# Side-chain replacements in a minibinder against an Actinomycetota ATP-binding protein

The target is an ATP-binding protein from Actinomycetota, possibly a single domain of it.

Target sequence: MKFDDRTIVPDMRSFRAHPSALFEIRQFVREHAAAASLPEQMTNDLLLAVSEAAANSIIHTTTAAIQLSWARDGECVEIEVRDTGIFKKRVRIAEVEGRGGHGIPLMMALVDRLTIEEGTQRRPGTLVRLVKCRT

Starting minibinder: MEKPTRITIDFKNPAAFTPAKMLEVGRFILSRNSGVDPVDLARFLIKKLSKKDRRKGAELMLQVLDSLEEDSDIDPKKIRRAKRYLRKYL

Computed backbone of the complex, before any changes:
């Protein structure tokens, strides 16, 4: 039984790793934020941070799918963005001046705690965990 | 092959962001394919440090930037600009 010990199970959903999935991912976050009656600014910050993490997986890894999970812990929301891809070869910065992933600094500015776990070539995948709390 | 890496950054408690954490985060971000301008990153990170810790944070990050001049695609002028900025905190 999935809930026989009354543990709250995070709501998890998988999305195809494609730019069109970003709309669906934002809807997933909006639905949960609305159900939790989160402040508008907190919801907007989460939407932007999650979009950035998902875009990083789509653009910079070989993953076929992205899994999101949503959980509440008191006044805090925890969102995980997980892929199973191998990180793509480094893009030459001089050739793409002013372009590239700005996601980590942006996420750092939007959330209270950020965890990134990167696997290895043997066990690939990236987990981004975003925590933001009401104040 | 690279070892698994994990980085956790907690901004809710300012005391948790130390010079050692700044070094860890700075090295992590600059080692990735990001396109982040080093002076912008240095400015962002040093302002997260308490004022008493900024000198040490600048010292450590300058060492990272010295290492990167040999091992990265980053425009050397951008690295020098970031180093000049950080020296203001010494």

All structures and binding changes described here are computational predictions, and none has been checked by experiment.

## The loops flanking the binder's strand

Glu2→Asp is predicted to leave binding essentially unchanged. In the binder's N-terminal loop, Glu2 only grazes target Thr120, and the shorter aspartate lightly brushes Thr120, Gln121 and Arg122. Neither acid makes a firm contact, and the starting design remains the parent.

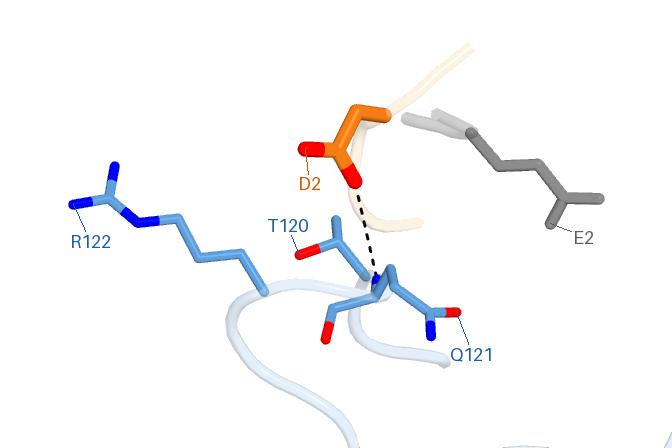
Glu2→Asp beside target Thr120, Gln121 and Arg122, with the old side chain in gray, the new one in orange and target residues in blue. In every panel, a dashed line is a polar contact in that particular model; some don't hold up in repeat predictions, and the text doesn't count them.

Lys12→Leu is predicted to strengthen binding greatly. In the loop after the binder's strand, lysine rests against target Asp112 alone, whereas leucine also reaches Arg113 and Cys133. A branched hydrophobic side chain probably fits well between the cysteine and the nonpolar parts of its charged neighbors, and it brings no positive charge near Arg113. This mutant becomes the parent.

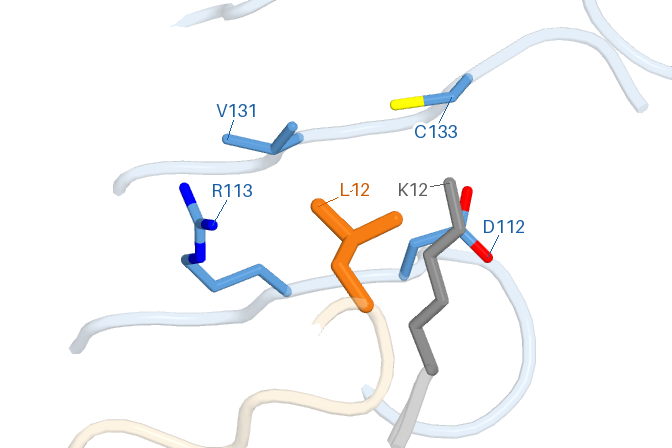
Lys12→Leu with target Asp112, Arg113, Val131 and Cys133.

At the preceding loop position, Phe11→Tyr is predicted to weaken binding sharply. Tyrosine keeps phenylalanine's contact with target Met108 and its backbone hydrogen bond to Asp112, and adds packing against Asp112. However, binder Ile29 and Leu45 lose Met108, and binder Phe44 loses target Ala109. The added hydroxyl appears to unsettle the hydrophobic cluster around this target helix, so Phe11 stays.

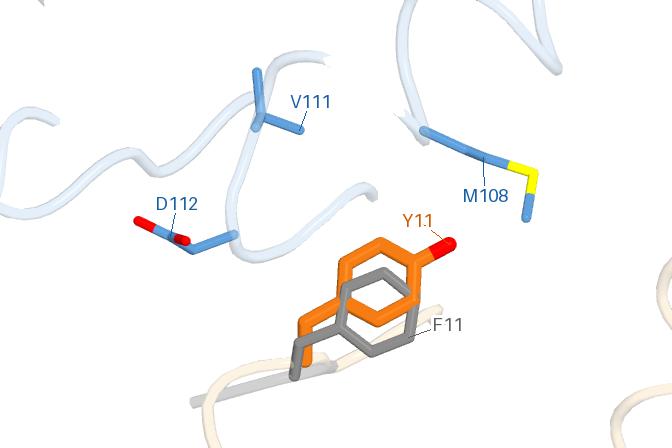
Phe11→Tyr with target Met108, Val111 and Asp112.

## The strand and the segments on either side

For Ile9→Glu, binding is predicted to weaken severely. In the parent, this strand residue lies against target Met108 and Leu114 and pairs with the Leu114 backbone. The mutant cannot be placed reliably on the target, so its contacts are unknown. The likely cause is the cost of burying a carboxylate among nonpolar side chains, and isoleucine is retained.

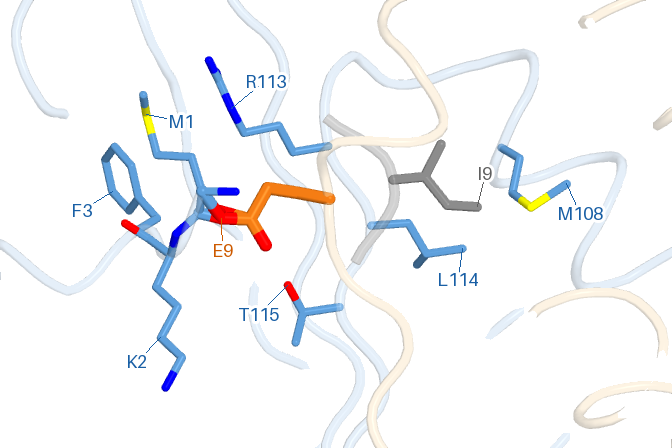
Ile9→Glu with nearby target residues, including Met108, Arg113, Leu114 and Thr115.

Glu2→Asp, now made in the parent carrying Leu12, is predicted to strengthen binding. Both glutamate and aspartate merely skim target Thr120, so the contacts explain neither the gain nor its absence earlier. The mutant becomes the parent, carrying Glu2→Asp + Lys12→Leu.

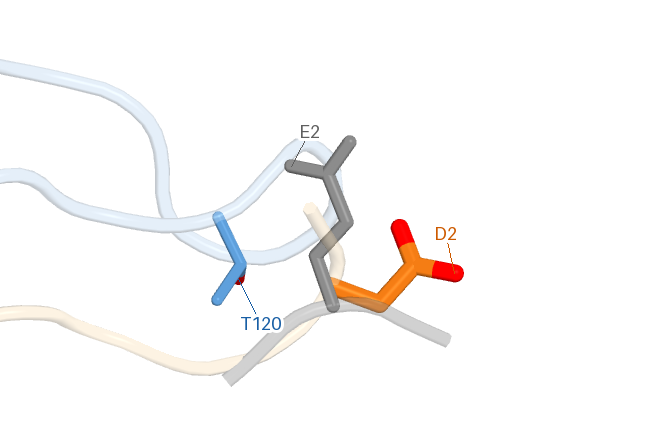
Glu2→Asp beside target Thr120.

Leu12→Arg is predicted to weaken binding substantially. Of leucine's three target partners, Asp112, Arg113 and Cys133, arginine keeps only Asp112, as the original lysine did. The binder shifts, gaining contacts through its Arg6 and Phe28 while its Phe44 and Leu45 lose target Ala109 and Met108, respectively. A long cation seems poorly suited to this site despite the nearby aspartate, and the replacement is dropped.

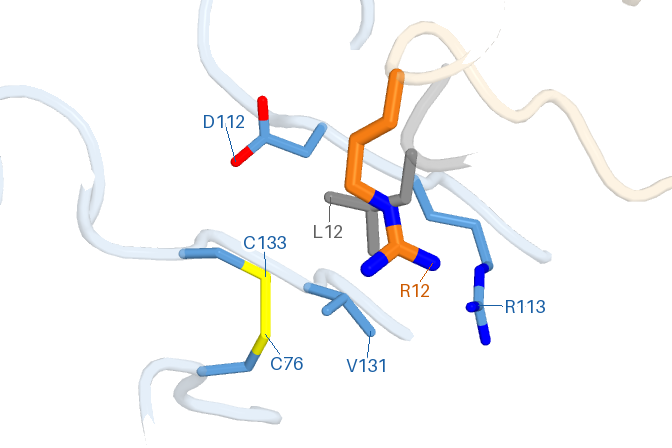
Leu12→Arg with target Cys76, Asp112, Arg113, Val131 and Cys133.

Leu12→Met is also predicted to weaken binding by a wide margin. Methionine still touches target Asp112 and Arg113 but misses Cys133, and new contacts from binder Arg6 and Phe28 do not compensate. Hydrophobicity alone is therefore insufficient: leucine's branched shape may be what lets it meet all three partners. Leu12 remains.

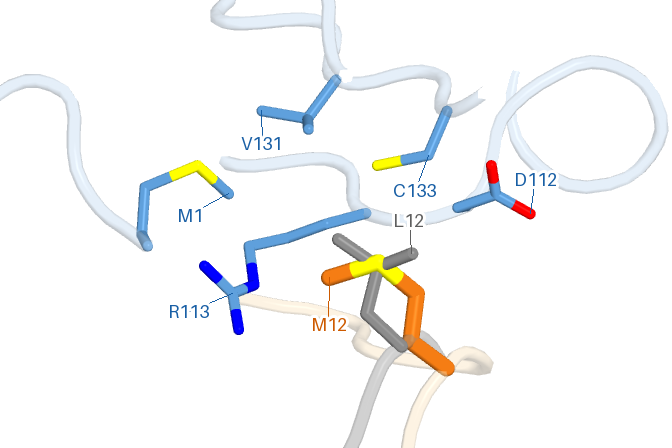
Leu12→Met with nearby target residues, including Asp112, Arg113, Val131 and Cys133.

Just before the binder's strand, Pro4→Leu is predicted to weaken binding. Proline sits against target Thr120, while leucine leaves it for Glu118 and Gly119. The proline ring may both suit the threonine and stiffen the approach to the strand, which a flexible leucine would do less well. The parent keeps Pro4.

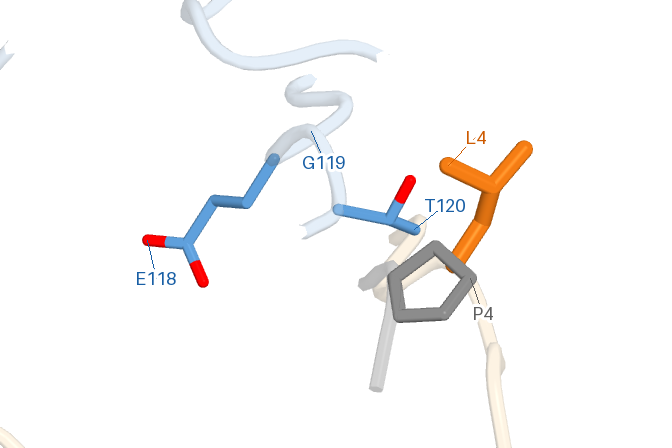
Pro4→Leu with target Glu118, Gly119 and Thr120.

## The first helix and the N-terminal segment

With Arg32→Ile, binding is predicted to weaken markedly. Arg32, in the binder's first helix, forms a salt bridge with target Glu118, which isoleucine can touch but cannot pair with. The binder moves: its Leu12 loses target Arg113 and its Phe28 trades Ile104 for Ile116, although its Arg6 gains Thr115. Arginine's interaction with Glu118 probably helps position the helix, and the mutant is discarded.

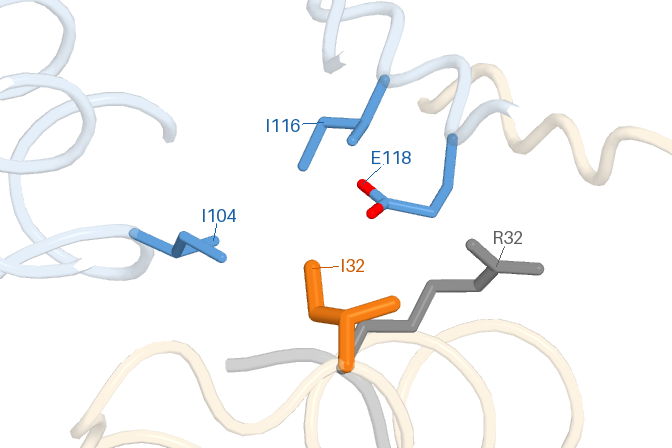
Arg32→Ile with target Ile104, Ile116 and Glu118, the old binder overlaid on the new pose.

Arg32→Lys is likewise predicted to weaken binding strongly. The salt bridge to target Glu118 survives, binder Phe28 gains Ile116, and binder Asp2 gains contact with Thr120 and a hydrogen bond to the Gln121 backbone. These contacts do not account for the loss. One possibility is that the site needs the reach and hydrogen-bonding geometry of arginine's guanidinium group as well as its charge. Arg32 is kept.

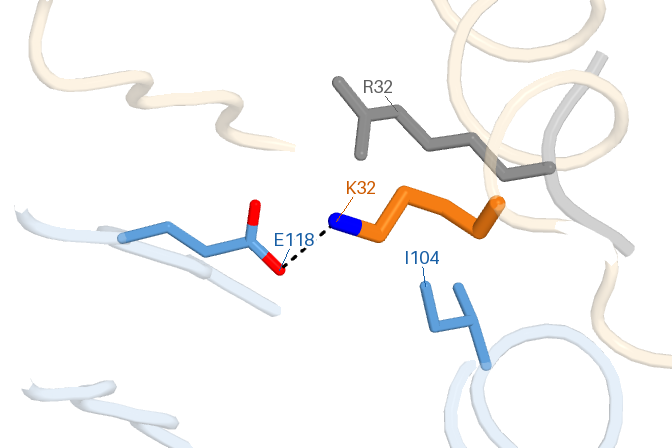
Arg32→Lys with target Ile104 and Glu118.

On the binder's strand, Arg6→Val is predicted to weaken binding. Arginine lies along target Glu117 and forms a salt bridge with it, though it is also close to the positive Arg129. Valine preserves the contact with Glu117 but loses the ion pair, while binder Ile29 gains target Pro105. The salt bridge apparently outweighs any repulsion from Arg129, and the parent is unchanged.

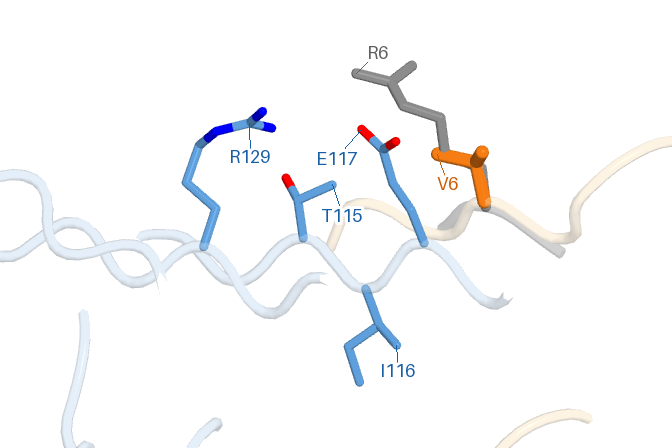
Arg6→Val with target Thr115, Ile116, Glu117 and Arg129.

Lys3→Tyr is predicted to weaken binding considerably. In the N-terminal loop, lysine makes only glancing contact with target Thr120; tyrosine finds no consistent partner, and the binder shifts. The aromatic ring gains nothing here, but the local contacts leave so large a loss unexplained. Lys3 stays.

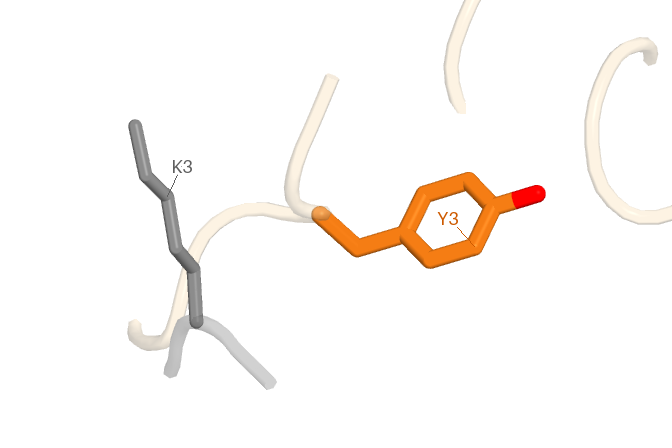
Lys3→Tyr with the old binder overlaid on the new pose and no target residue near enough to be drawn.

## The connecting loops, second helix and strand

Leu12→Gly is predicted to weaken binding drastically. Without a side chain, the position loses target Arg113 and Cys133 and scarcely reaches Asp112. The binder shifts and its Leu45 leaves target Met108, while its Arg6 and Phe28 gain the same contacts as in the arginine and methionine mutants. Of the residues tried here, only leucine engages Cys133, which suggests that its fit anchors this end of the strand. It is retained.

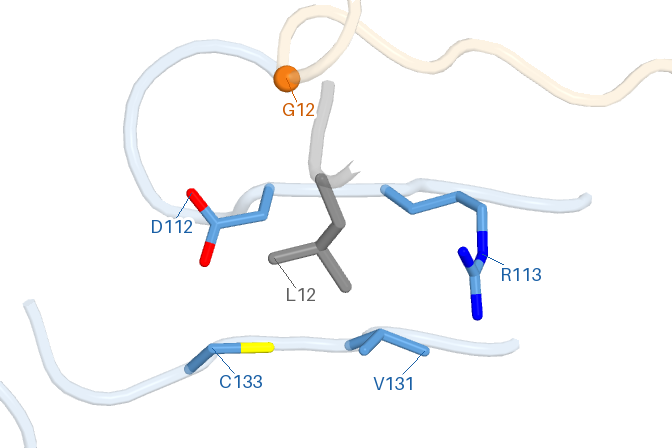
Leu12→Gly with target Asp112, Arg113, Val131 and Cys133.

In the binder's second helix, Phe44→Leu is predicted to weaken binding greatly. Phenylalanine covers target Met108 and Ala109, whereas leucine touches Pro105 and Met108. Binder Phe11, Val25 and Ile29 pick up contacts, but Leu45 loses target Met108 and Leu12 loses Arg113. The broad aromatic ring probably fills this hydrophobic junction better than the smaller leucine, and Phe44 is kept.

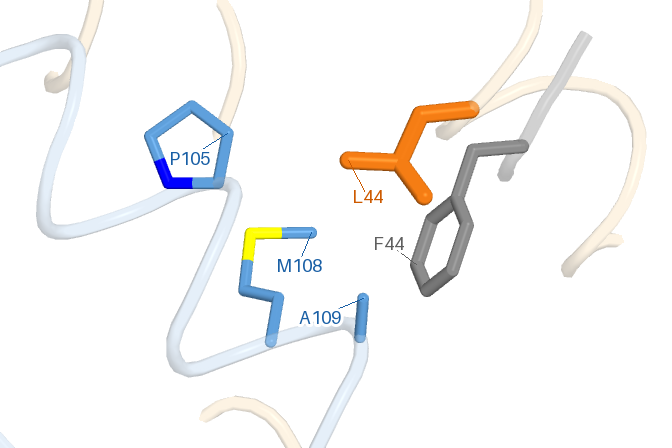
Phe44→Leu with target Pro105, Met108 and Ala109.

Thr8→Pro is predicted to weaken binding severely. Threonine, in the middle of the binder's strand, contacts target Arg113 and hydrogen-bonds to Thr115. No dependable bound arrangement emerges for the mutant. Proline lacks both the hydroxyl and the backbone NH, and its ring likely distorts the strand that pairs with the target. The replacement is not adopted.

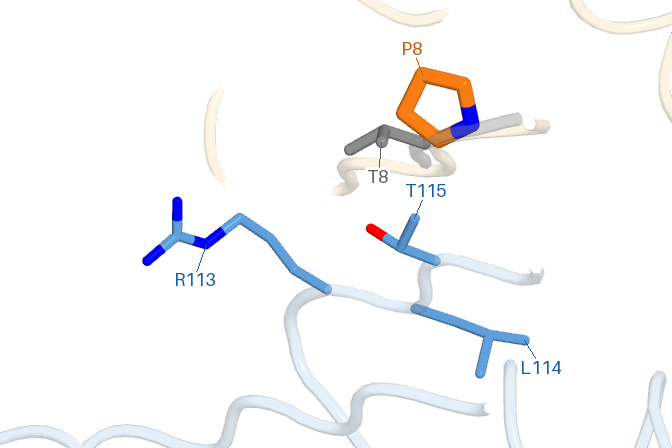
Thr8→Pro with target Arg113, Leu114 and Thr115.

For Asn33→Phe, in the loop after the first helix, binding is predicted to weaken substantially. Asparagine has no lasting target contact, while phenylalanine reaches target Ile104. The binder shifts, however: its Phe28 exchanges Ile104 for Ile116, and its Leu12 loses Arg113 as its Arg6 gains Thr115. The new ring may compete with Phe28 for the same surface. Asn33 remains.

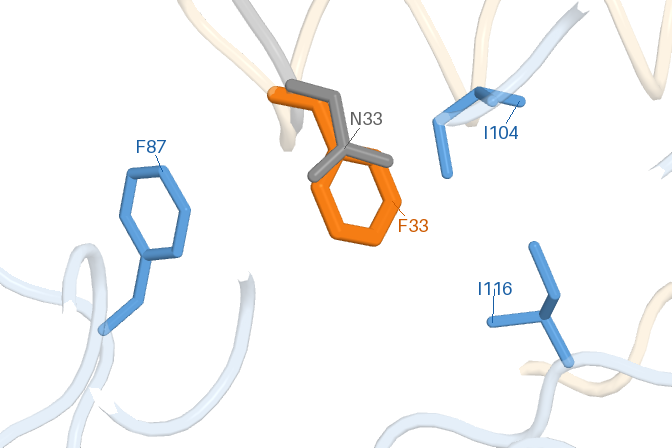
Asn33→Phe with target Phe87, Ile104 and Ile116, the old binder overlaid on the new pose.

In the same loop, Gly35→Val is predicted to weaken binding sharply. Glycine just brushes target His102; valine instead meets Gly101, and binder Arg6 gains target Thr115. These contacts offer no clear explanation, though the loop may need a backbone conformation that is easy for glycine and strained for β-branched valine. The parent keeps Gly35.

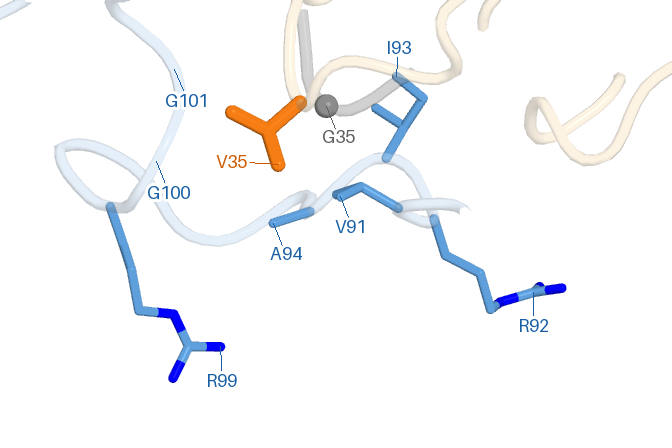
Gly35→Val with nearby target residues, including Arg99, Gly100 and Gly101, the old binder overlaid on the new pose.

## The resulting interface

The best design carries Glu2→Asp + Lys12→Leu. Its interface is modelled with confidence, and it is predicted to bind far more strongly than the starting design.

Final sequence: MDKPTRITIDFLNPAAFTPAKMLEVGRFILSRNSGVDPVDLARFLIKKLSKKDRRKGAELMLQVLDSLEEDSDIDPKKIRRAKRYLRKYL

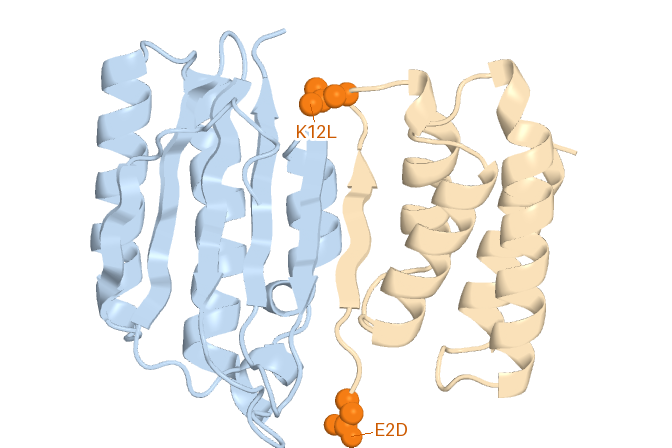
The whole final complex, with the target in pale blue, the binder in pale orange and the side chains that differ from the start as orange spheres.

The predictions favor a binder that pairs an uninterrupted strand with the target's own. Binder Thr5, Ile7, Ile9 and Phe11 make backbone hydrogen bonds to target Glu118, Ile116, Leu114 and Asp112, respectively. Polar side chains complement this pairing: binder Arg6 with target Glu117, Thr8 with Thr115, and Asp10 with Arg113. From the first helix, binder Arg32 pairs with target Glu118, a role in which lysine is no substitute.

On the target helix spanning Ile104 to Ala109, the predictions favor close hydrophobic packing. Binder Ile9, Phe11, Ile29, Phe44 and Leu45 surround Met108, while Phe28 and Val36 cover Ile104 and Pro105. At the ends of the binder's strand, they favor Pro4 against target Thr120 and, especially, Leu12 against Asp112, Arg113 and Cys133. Aspartate is preferred at binder position 2 alongside Leu12, for no evident structural reason.

The predictions disfavor a charge at binder position 9, a hydroxyl on the ring at 11, a smaller side chain at 44, proline within the strand, and the loss of either interface arginine. They also disfavor the bulkier residues tried at loop positions 3, 33 and 35, even where these add a target contact.